# Minibinder variants against a Flavobacteriaceae Rieske domain protein

A phenylalanine on a target loop lay at the centre of this site, flanked by small polar residues and a longer, partly charged stretch of loop. The target was a Rieske domain-containing protein from Flavobacteriaceae, and the binder was a helical minibinder of 88 residues. All structures and binding outcomes here were computed, not measured.

Target sequence: MKPYLYLFISLAFMACSKNSVDENCNFIPNIGVNESFNLVFEPFSRLSIGTSIYVPNYGYRGIFITNTGSGYVAFEATDPNHIPSPCSKLTLSGNNAICGCEDANTYNLFTGLPVNNSELRCRLKEYRAEKTGNTLRVYN

Starting binder: DEEFRRELQKHKEFVERALKILEARGNPELKNIYNFLKNLKEFYDNIFSDPKLYEQLLRALPDEREREEFIERFRNFERVFEEVMAAQ

In silico complex, binder last:
Amino acid sequence: MKPYLYLFISLAFMACSKNSVDENCNFIPNIGVNESFNLVFEPFSRLSIGTSIYVPNYGYRGIFITNTGSGYVAFEATDPNHIPSPCSKLTLSGNNAICGCEDANTYNLFTGLPVNNSELRCRLKEYRAEKTGNTLRVYN
Amino acid sequence: DEEFRRELQKHKEFVERALKILEARGNPELKNIYNFLKNLKEFYDNIFSDPKLYEQLLRALPDEREREEFIERFRNFERVFEEVMAAQ
């Protein structure tokens, strides 16, 4: 009766040990995401190769999803280089995300990295995104 | 890692070639792919011209597994691009 409990514990440890988030970048509330989106229907039907979309109401302040041609990438819509505040929500601009705070921190939605600003410590919080058929699973 | 930088250089060179092909054709149905590749070219130009930006990338991807996952994100785009162009 213990082998599947042992397996569950191992899986949890593997998930935790794979976390690459810098502890000085871990200020965003950790709202879990485990969603299956249907790529046939709006807004996900707009994810053609090279497009980025914003999906509200998942994670802390929503998620951006980008079709990279070879797969999908998903990022949290909160600036990781600010303590969360009303201005720190990111807004979609083409394939970039721009912080609403005065510094307008800008991030590439394919790489998750700041655009041409080496002073920024943190990359975007990433969610896993995996396609199976017409279903895009986004989770962390 | 010198191999990681070499893989990035290969992808940068592909992005540059793909942009030239798209600019020559001017197909509006490929505008999203064109804009995507321009954004990637800017990313590559920045990290290859500014060592601080390259170091920022390395810090964001501290182990080999993360670096390989990053490369995989873009590795197959050449095949995807060929398929898209063949369908035109």

Binder helices 2 and 4 met around that residue, the target's Phe110, while helix 3 lay along the target loop from Leu113 to Leu120. Every mutation was in the binder, and each variant was built on and compared with the baseline, the best design up to that point.

## L53S and L57E

In helix 3, Leu53 rested against target Asn116, Asn117 and Ser118, and Leu57 against target Leu113. L53S and L57E yielded a looser predicted binder and were dropped. Ser53 only grazed Ser118, while Glu57 still lay on Leu113. Lost packing and a charge beside a hydrophobic side chain were both plausible costs.

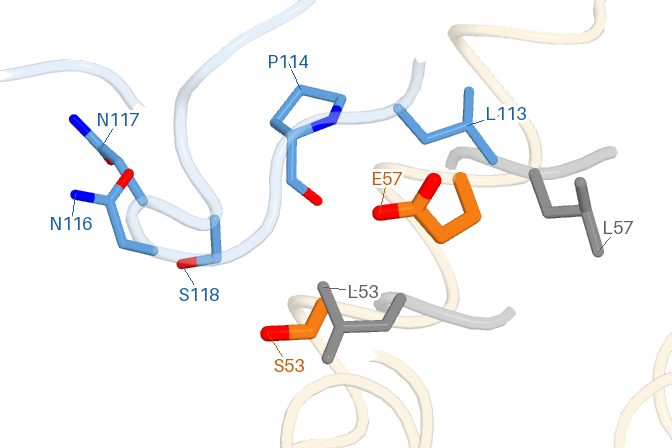
L53S and L57E near target Leu113 and Asn116 to Ser118, with old side chains gray, new ones orange and target residues blue. Here and below, any dashes link polar atoms that lie close in one sampled model; some don't hold up in repeat predictions, and the text doesn't count them.

## L61Y and R73K

Loop residue Leu61 brushed target Arg123. Arg73, in helix 4, touched target Val73, hydrogen-bonded to target Ser70 and the Phe110 backbone, and formed a salt bridge with target Glu126. Introducing L61Y and R73K left predicted affinity about unchanged, so the baseline stayed. Lys73 kept the salt bridge but lost the bond to Phe110. Tyr61 bonded to the backbone of target Thr111 and packed against Leu113 and Arg123, perhaps compensating.

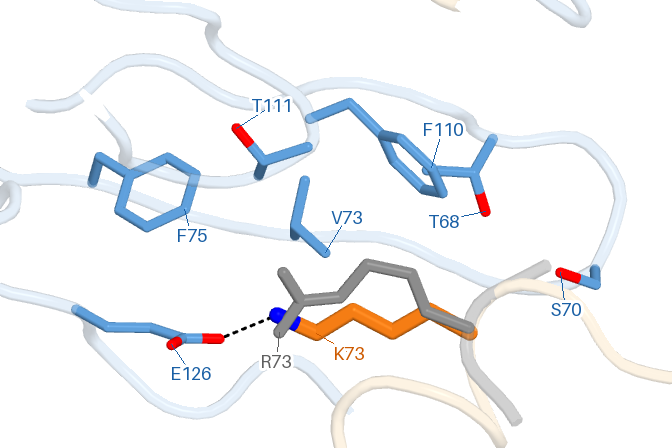
R73K among target Ser70, Val73, Phe110 and Glu126.

## L53N and V80T

Leu53 covered target Asn116 to Ser118, and Val80 of helix 4 sat on target Gly69. With L53N and V80T in place, predicted binding fell, and neither was kept. Thr80 added contact with target Ile49 and a hydrogen bond to the Ser70 backbone, but Asn53 hardly reached Ser118. As with serine, a polar residue at 53 came away from the loop, a possible cause of both losses.

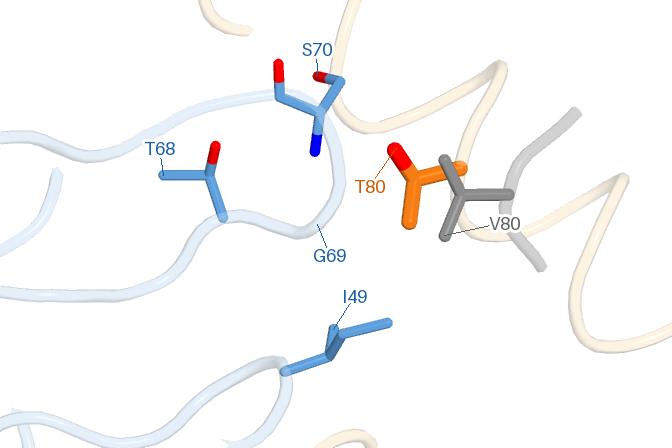
V80T beside target Ile49, Gly69 and Ser70.

## N32P and N46Y

In helix 2, Asn32 hydrogen-bonded to target Ser48 and touched Thr51, while Asn46 leaned on target Asn116. In the model, N32P and N46Y appeared to leave the binder worse at binding, and the pair was rejected. Tyr46 reached target Val115 and bonded to the backbone of Asn117 and Ser118. Pro32 lost the Ser48 bond, and since proline also strains helices, it was the likelier culprit.

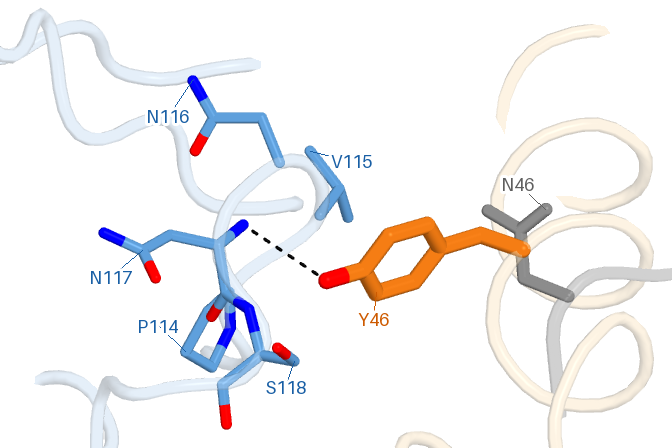
N46Y against the target loop from Pro114 to Ser118.

## R73K and F74W

Binder Arg73 linked target Ser70, Val73, Phe110 and Glu126, and its neighbour Phe74 lay against Phe110. R73K and F74W produced looser predicted binding than the baseline and were discarded. Lys73 held only the Glu126 salt bridge, Trp74 found no stable contact, and binder Glu66 lost its salt bridge to target Arg123. Lysine had been tolerated alongside L61Y, so the bulky tryptophan may have disturbed the seating of helix 4.

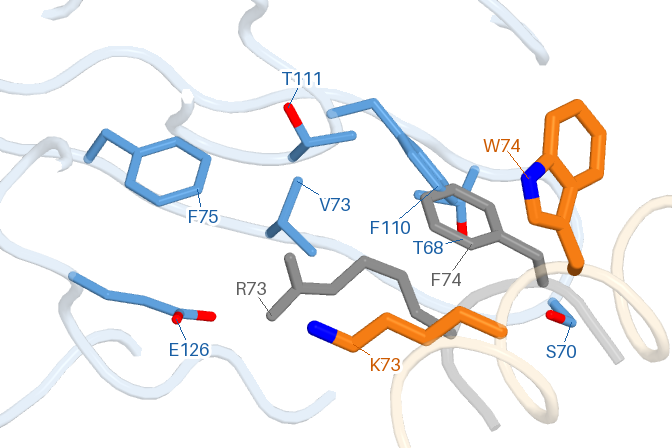
R73K and F74W near target Phe110, Thr111 and Glu126.

## N46Y and F70L

Binder Asn46 touched target Asn116, and binder Phe70, in helix 4, rested on target Thr111. N46Y with F70L was predicted to enhance affinity, and this variant became the baseline. Tyr46 packed against target Val115 and Asn116 and bonded to the Asn116 backbone. Leu70 kept the Thr111 contact, and binder Phe43 gained contact with target Asn108 and Val115. Tyrosine's longer reach plausibly helped, but having also appeared in a losing variant, it could not be credited alone.

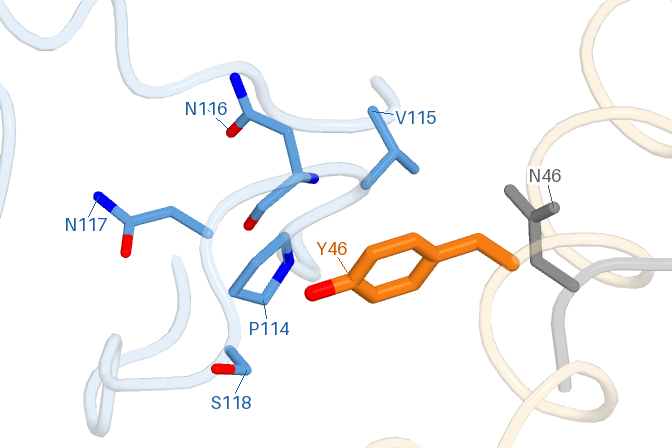
N46Y beside target Val115 and Asn116.

## N39F and R73Y

Asn39 of helix 2 touched target Asn95 and hydrogen-bonded to Asn96 and Asn108, while binder Arg73 engaged target Val73, Phe110 and Glu126. N39F and R73Y yielded a far looser predicted binder and were not adopted. The model could not place the binder reliably, so no new contacts could be read. Crowding the asparagines with a ring, or removing the charge opposite Glu126, might have been responsible.

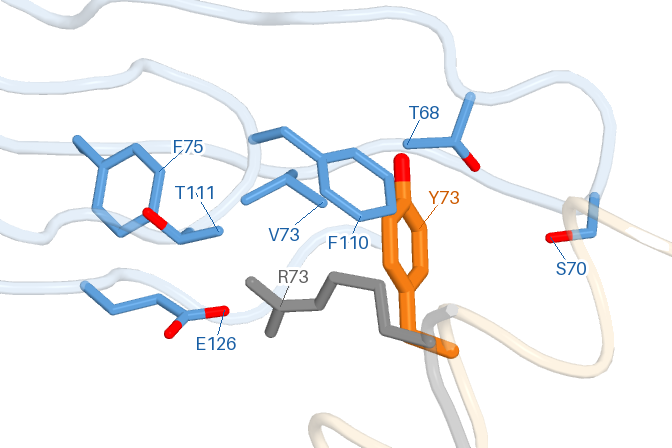
R73Y near target Val73, Phe110 and Glu126, with the variant laid onto the baseline's pose.

## Q56T and A60D

In helix 3, Gln56 hydrogen-bonded to the backbone of target Asn117 and Leu120, and Ala60 skimmed target Leu113, Arg121 and Arg123. Introducing Q56T and A60D sharply decreased predicted affinity, and the baseline stood. Thr56 lost both bonds, probably being too short to reach. Asp60 touched Arg121 and made a backbone hydrogen bond with Arg123, but formed no salt bridge to offset the cost of placing a charge in the interface.

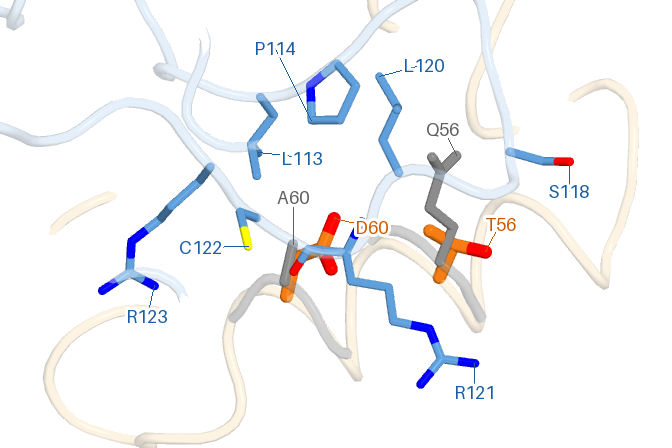
Q56T and A60D along target Ser118 and Leu120 to Arg123.

## N39Q and F74Y

Binder Asn39 bonded to target Asn96 and Asn108, and binder Phe74 lay on target Phe110 and Thr111. With N39Q and F74Y in place, predicted binding stayed roughly level, and the baseline was retained. Gln39 bonded to the backbone of target Asn95 and, through its own backbone, to Asn108. Tyr74 kept only the Phe110 contact. The original hydrogen bonds at 39 therefore seemed replaceable.

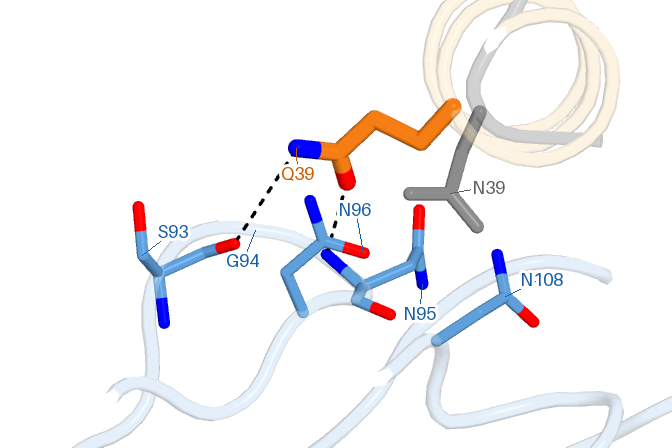
N39Q next to target Asn95, Asn96 and Asn108.

## R65N and L70G

Binder Arg65, in helix 4, hydrogen-bonded to target Ser17, and binder Leu70 rested on target Thr111. R65N and L70G appeared to leave the modelled binder much worse at binding, and both were dropped. Neither new residue held a contact, and binder Arg73 lost its bond to the Phe110 backbone. Glycine removes packing and destabilizes helices, which probably mattered, although the lost Ser17 bond could have contributed.

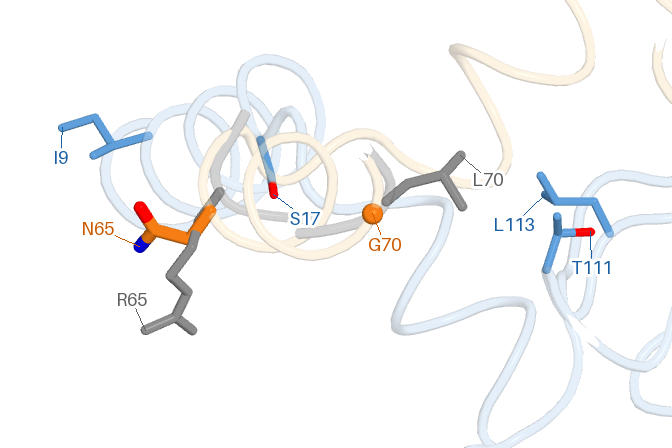
R65N and L70G with target Ser17, Thr111 and Leu113.

## F36L and N39A

In helix 2, Phe36 packed against target Gly50 and Phe110, and Asn39 faced target Asn95, Asn96 and Asn108. F36L and N39A produced tighter predicted binding, and both were carried into a new baseline. Leu36 kept the old contacts and added packing and a backbone hydrogen bond with Asn95. Ala39 bonded to Asn108 through its backbone, and binder Asn32 gained a bond to target Thr51. Smaller side chains may have let the helix settle closer, though neither mutation was tested alone.

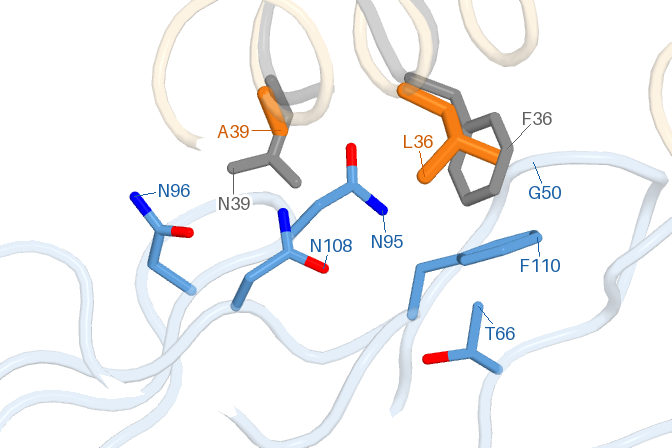
F36L and N39A near target Gly50, Asn95, Asn108 and Phe110.

## F77V and V84F

In helix 4, Phe77 lay against target Phe110, and Val84 just reached target Ile49. F77V with V84F was predicted to reduce affinity greatly, leaving the baseline in place. Val77 still touched Phe110 and Phe84 packed against Ile49, while binder Val80 lost Ile49 and binder Asn32 lost its bond to Thr51. These modest shifts did not explain so large a drop. Valine may have underfilled the space, or the new ring may have crowded it.

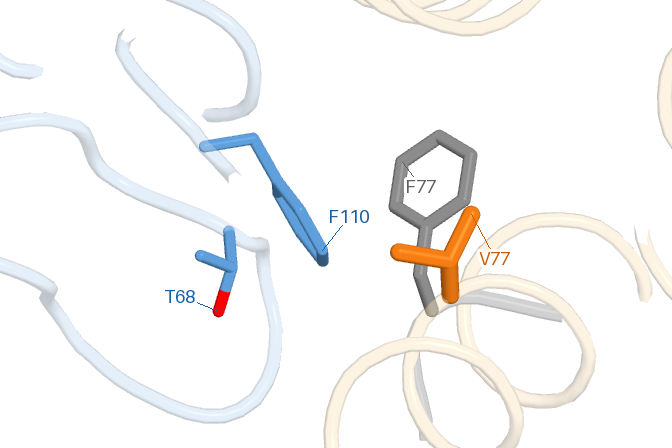
F77V beside target Thr68 and Phe110.

## P62T and F77R

Binder Pro62, in a loop, had no lasting target contact, whereas binder Phe77 met target Phe110. P62T and F77R yielded a much looser predicted binder and were rejected. No trustworthy bound arrangement emerged. Burying a charge against Phe110 was a likely problem, although losing the proline could also have altered the binder's loop.

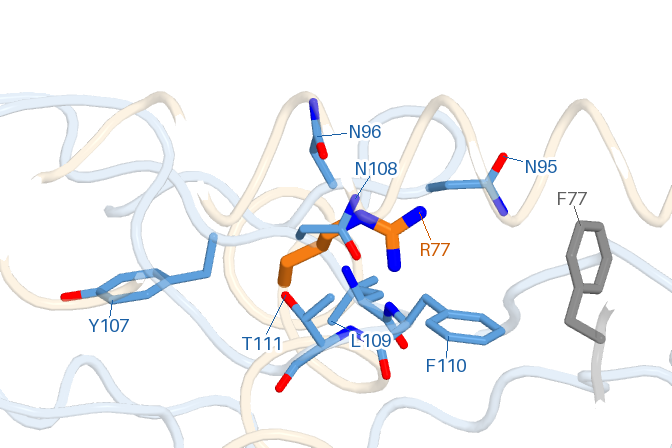
F77R near target Asn108, Phe110 and Thr111, with the variant overlaid on the baseline's pose.

## I33V and F74E

Ile33 of helix 2 touched target Ile49, and binder Phe74 touched target Phe110 and Thr111. Introducing I33V and F74E left predicted affinity essentially unchanged, and neither was carried forward. Val33 preserved the Ile49 contact, while Glu74 only grazed Phe110. The ring at 74 apparently contributed little, despite lying near the centre of the site.

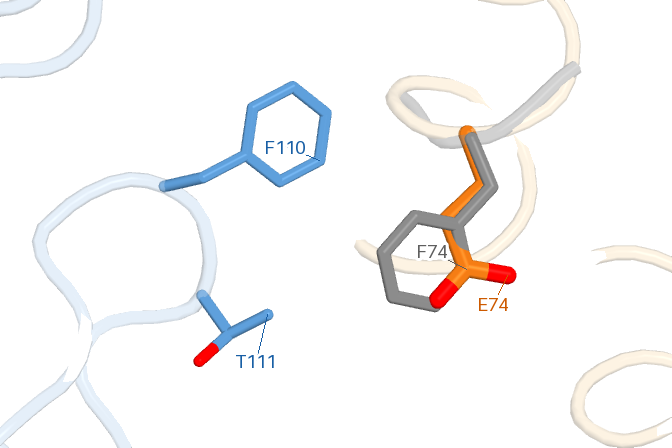
F74E beside target Phe110 and Thr111.

## A60L and N76G

Binder Ala60 lightly touched target Leu113 and Arg121 to Arg123, and Asn76 of helix 4 rested on target Ser70. With A60L and N76G in place, predicted binding held about level, so the baseline remained. Leu60 packed against target Leu113, Pro114, Arg121 and Cys122, while Gly76 nearly lost Ser70. There seemed to be room for a hydrophobic residue at 60, with any benefit perhaps cancelled by the helical glycine.

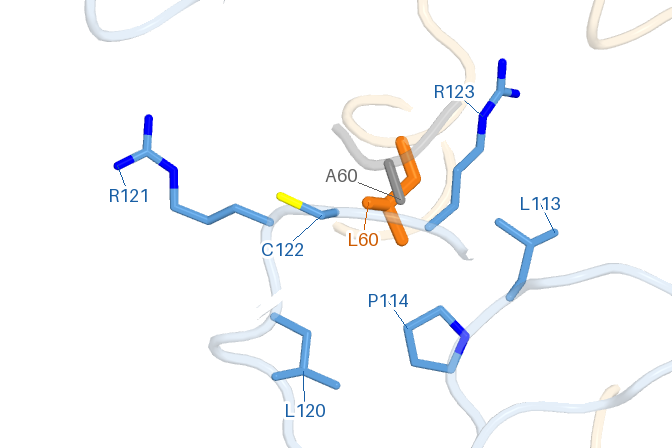
A60L among target Leu113, Pro114, Arg121 and Cys122.

## F74M and F77L

Binder Phe74 and Phe77 both lay on target Phe110, with Phe74 also reaching Thr111. In the model, F74M and F77L appeared to leave the binder no better or worse at binding, and they were not kept. Met74 made only glancing contact, while Leu77 still packed against Phe110. Leucine, larger than valine and uncharged unlike arginine, seemed an adequate substitute at 77.

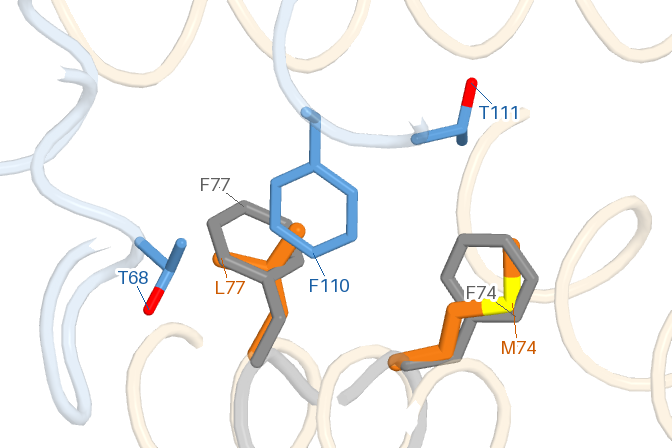
F74M and F77L near target Thr68, Phe110 and Thr111.

## The best design

The best design carried F36L, N39A, N46Y and F70L. It was predicted to bind better than the starting binder, with a confidently modelled interface.

Final binder: DEEFRRELQKHKEFVERALKILEARGNPELKNIYNLLKALKEFYDYIFSDPKLYEQLLRALPDEREREELIERFRNFERVFEEVMAAQ

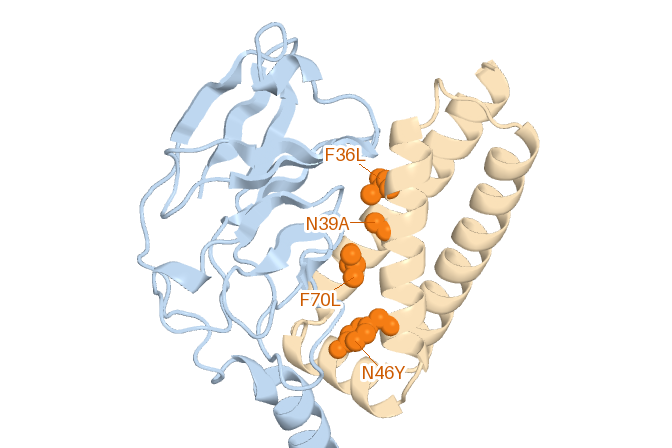
The final complex, with the target pale blue, the binder pale orange and the side chains changed from the start as orange spheres.

## What the target wanted

Because mutations came in pairs, preferences at single positions remained inferences. The predictions favored hydrophobic cover over target Phe110, Thr111 and Leu113, supplied by binder Leu36, Leu40, Phe43, Leu57, Leu70 and phenylalanine or leucine at 77. Position 74 was permissive, accepting tyrosine, methionine and glutamate.

Around that patch, they favored a small residue at binder position 39 facing the target's asparagines, and Tyr46, Leu53 and Gln56 along target Val115 to Leu120. They also favored a hydrogen-bonding residue at 32 opposite target Ser48 and Thr51, and a positive charge at 73 opposite target Glu126.

Changes to avoid, each seen in a variant predicted to bind worse, included proline at 32, glycine at 70, small polar residues at 53 or 56, acids at 57 or 60, aromatic rings at 39, 73 or 84, tryptophan at 74, and valine or arginine at 77.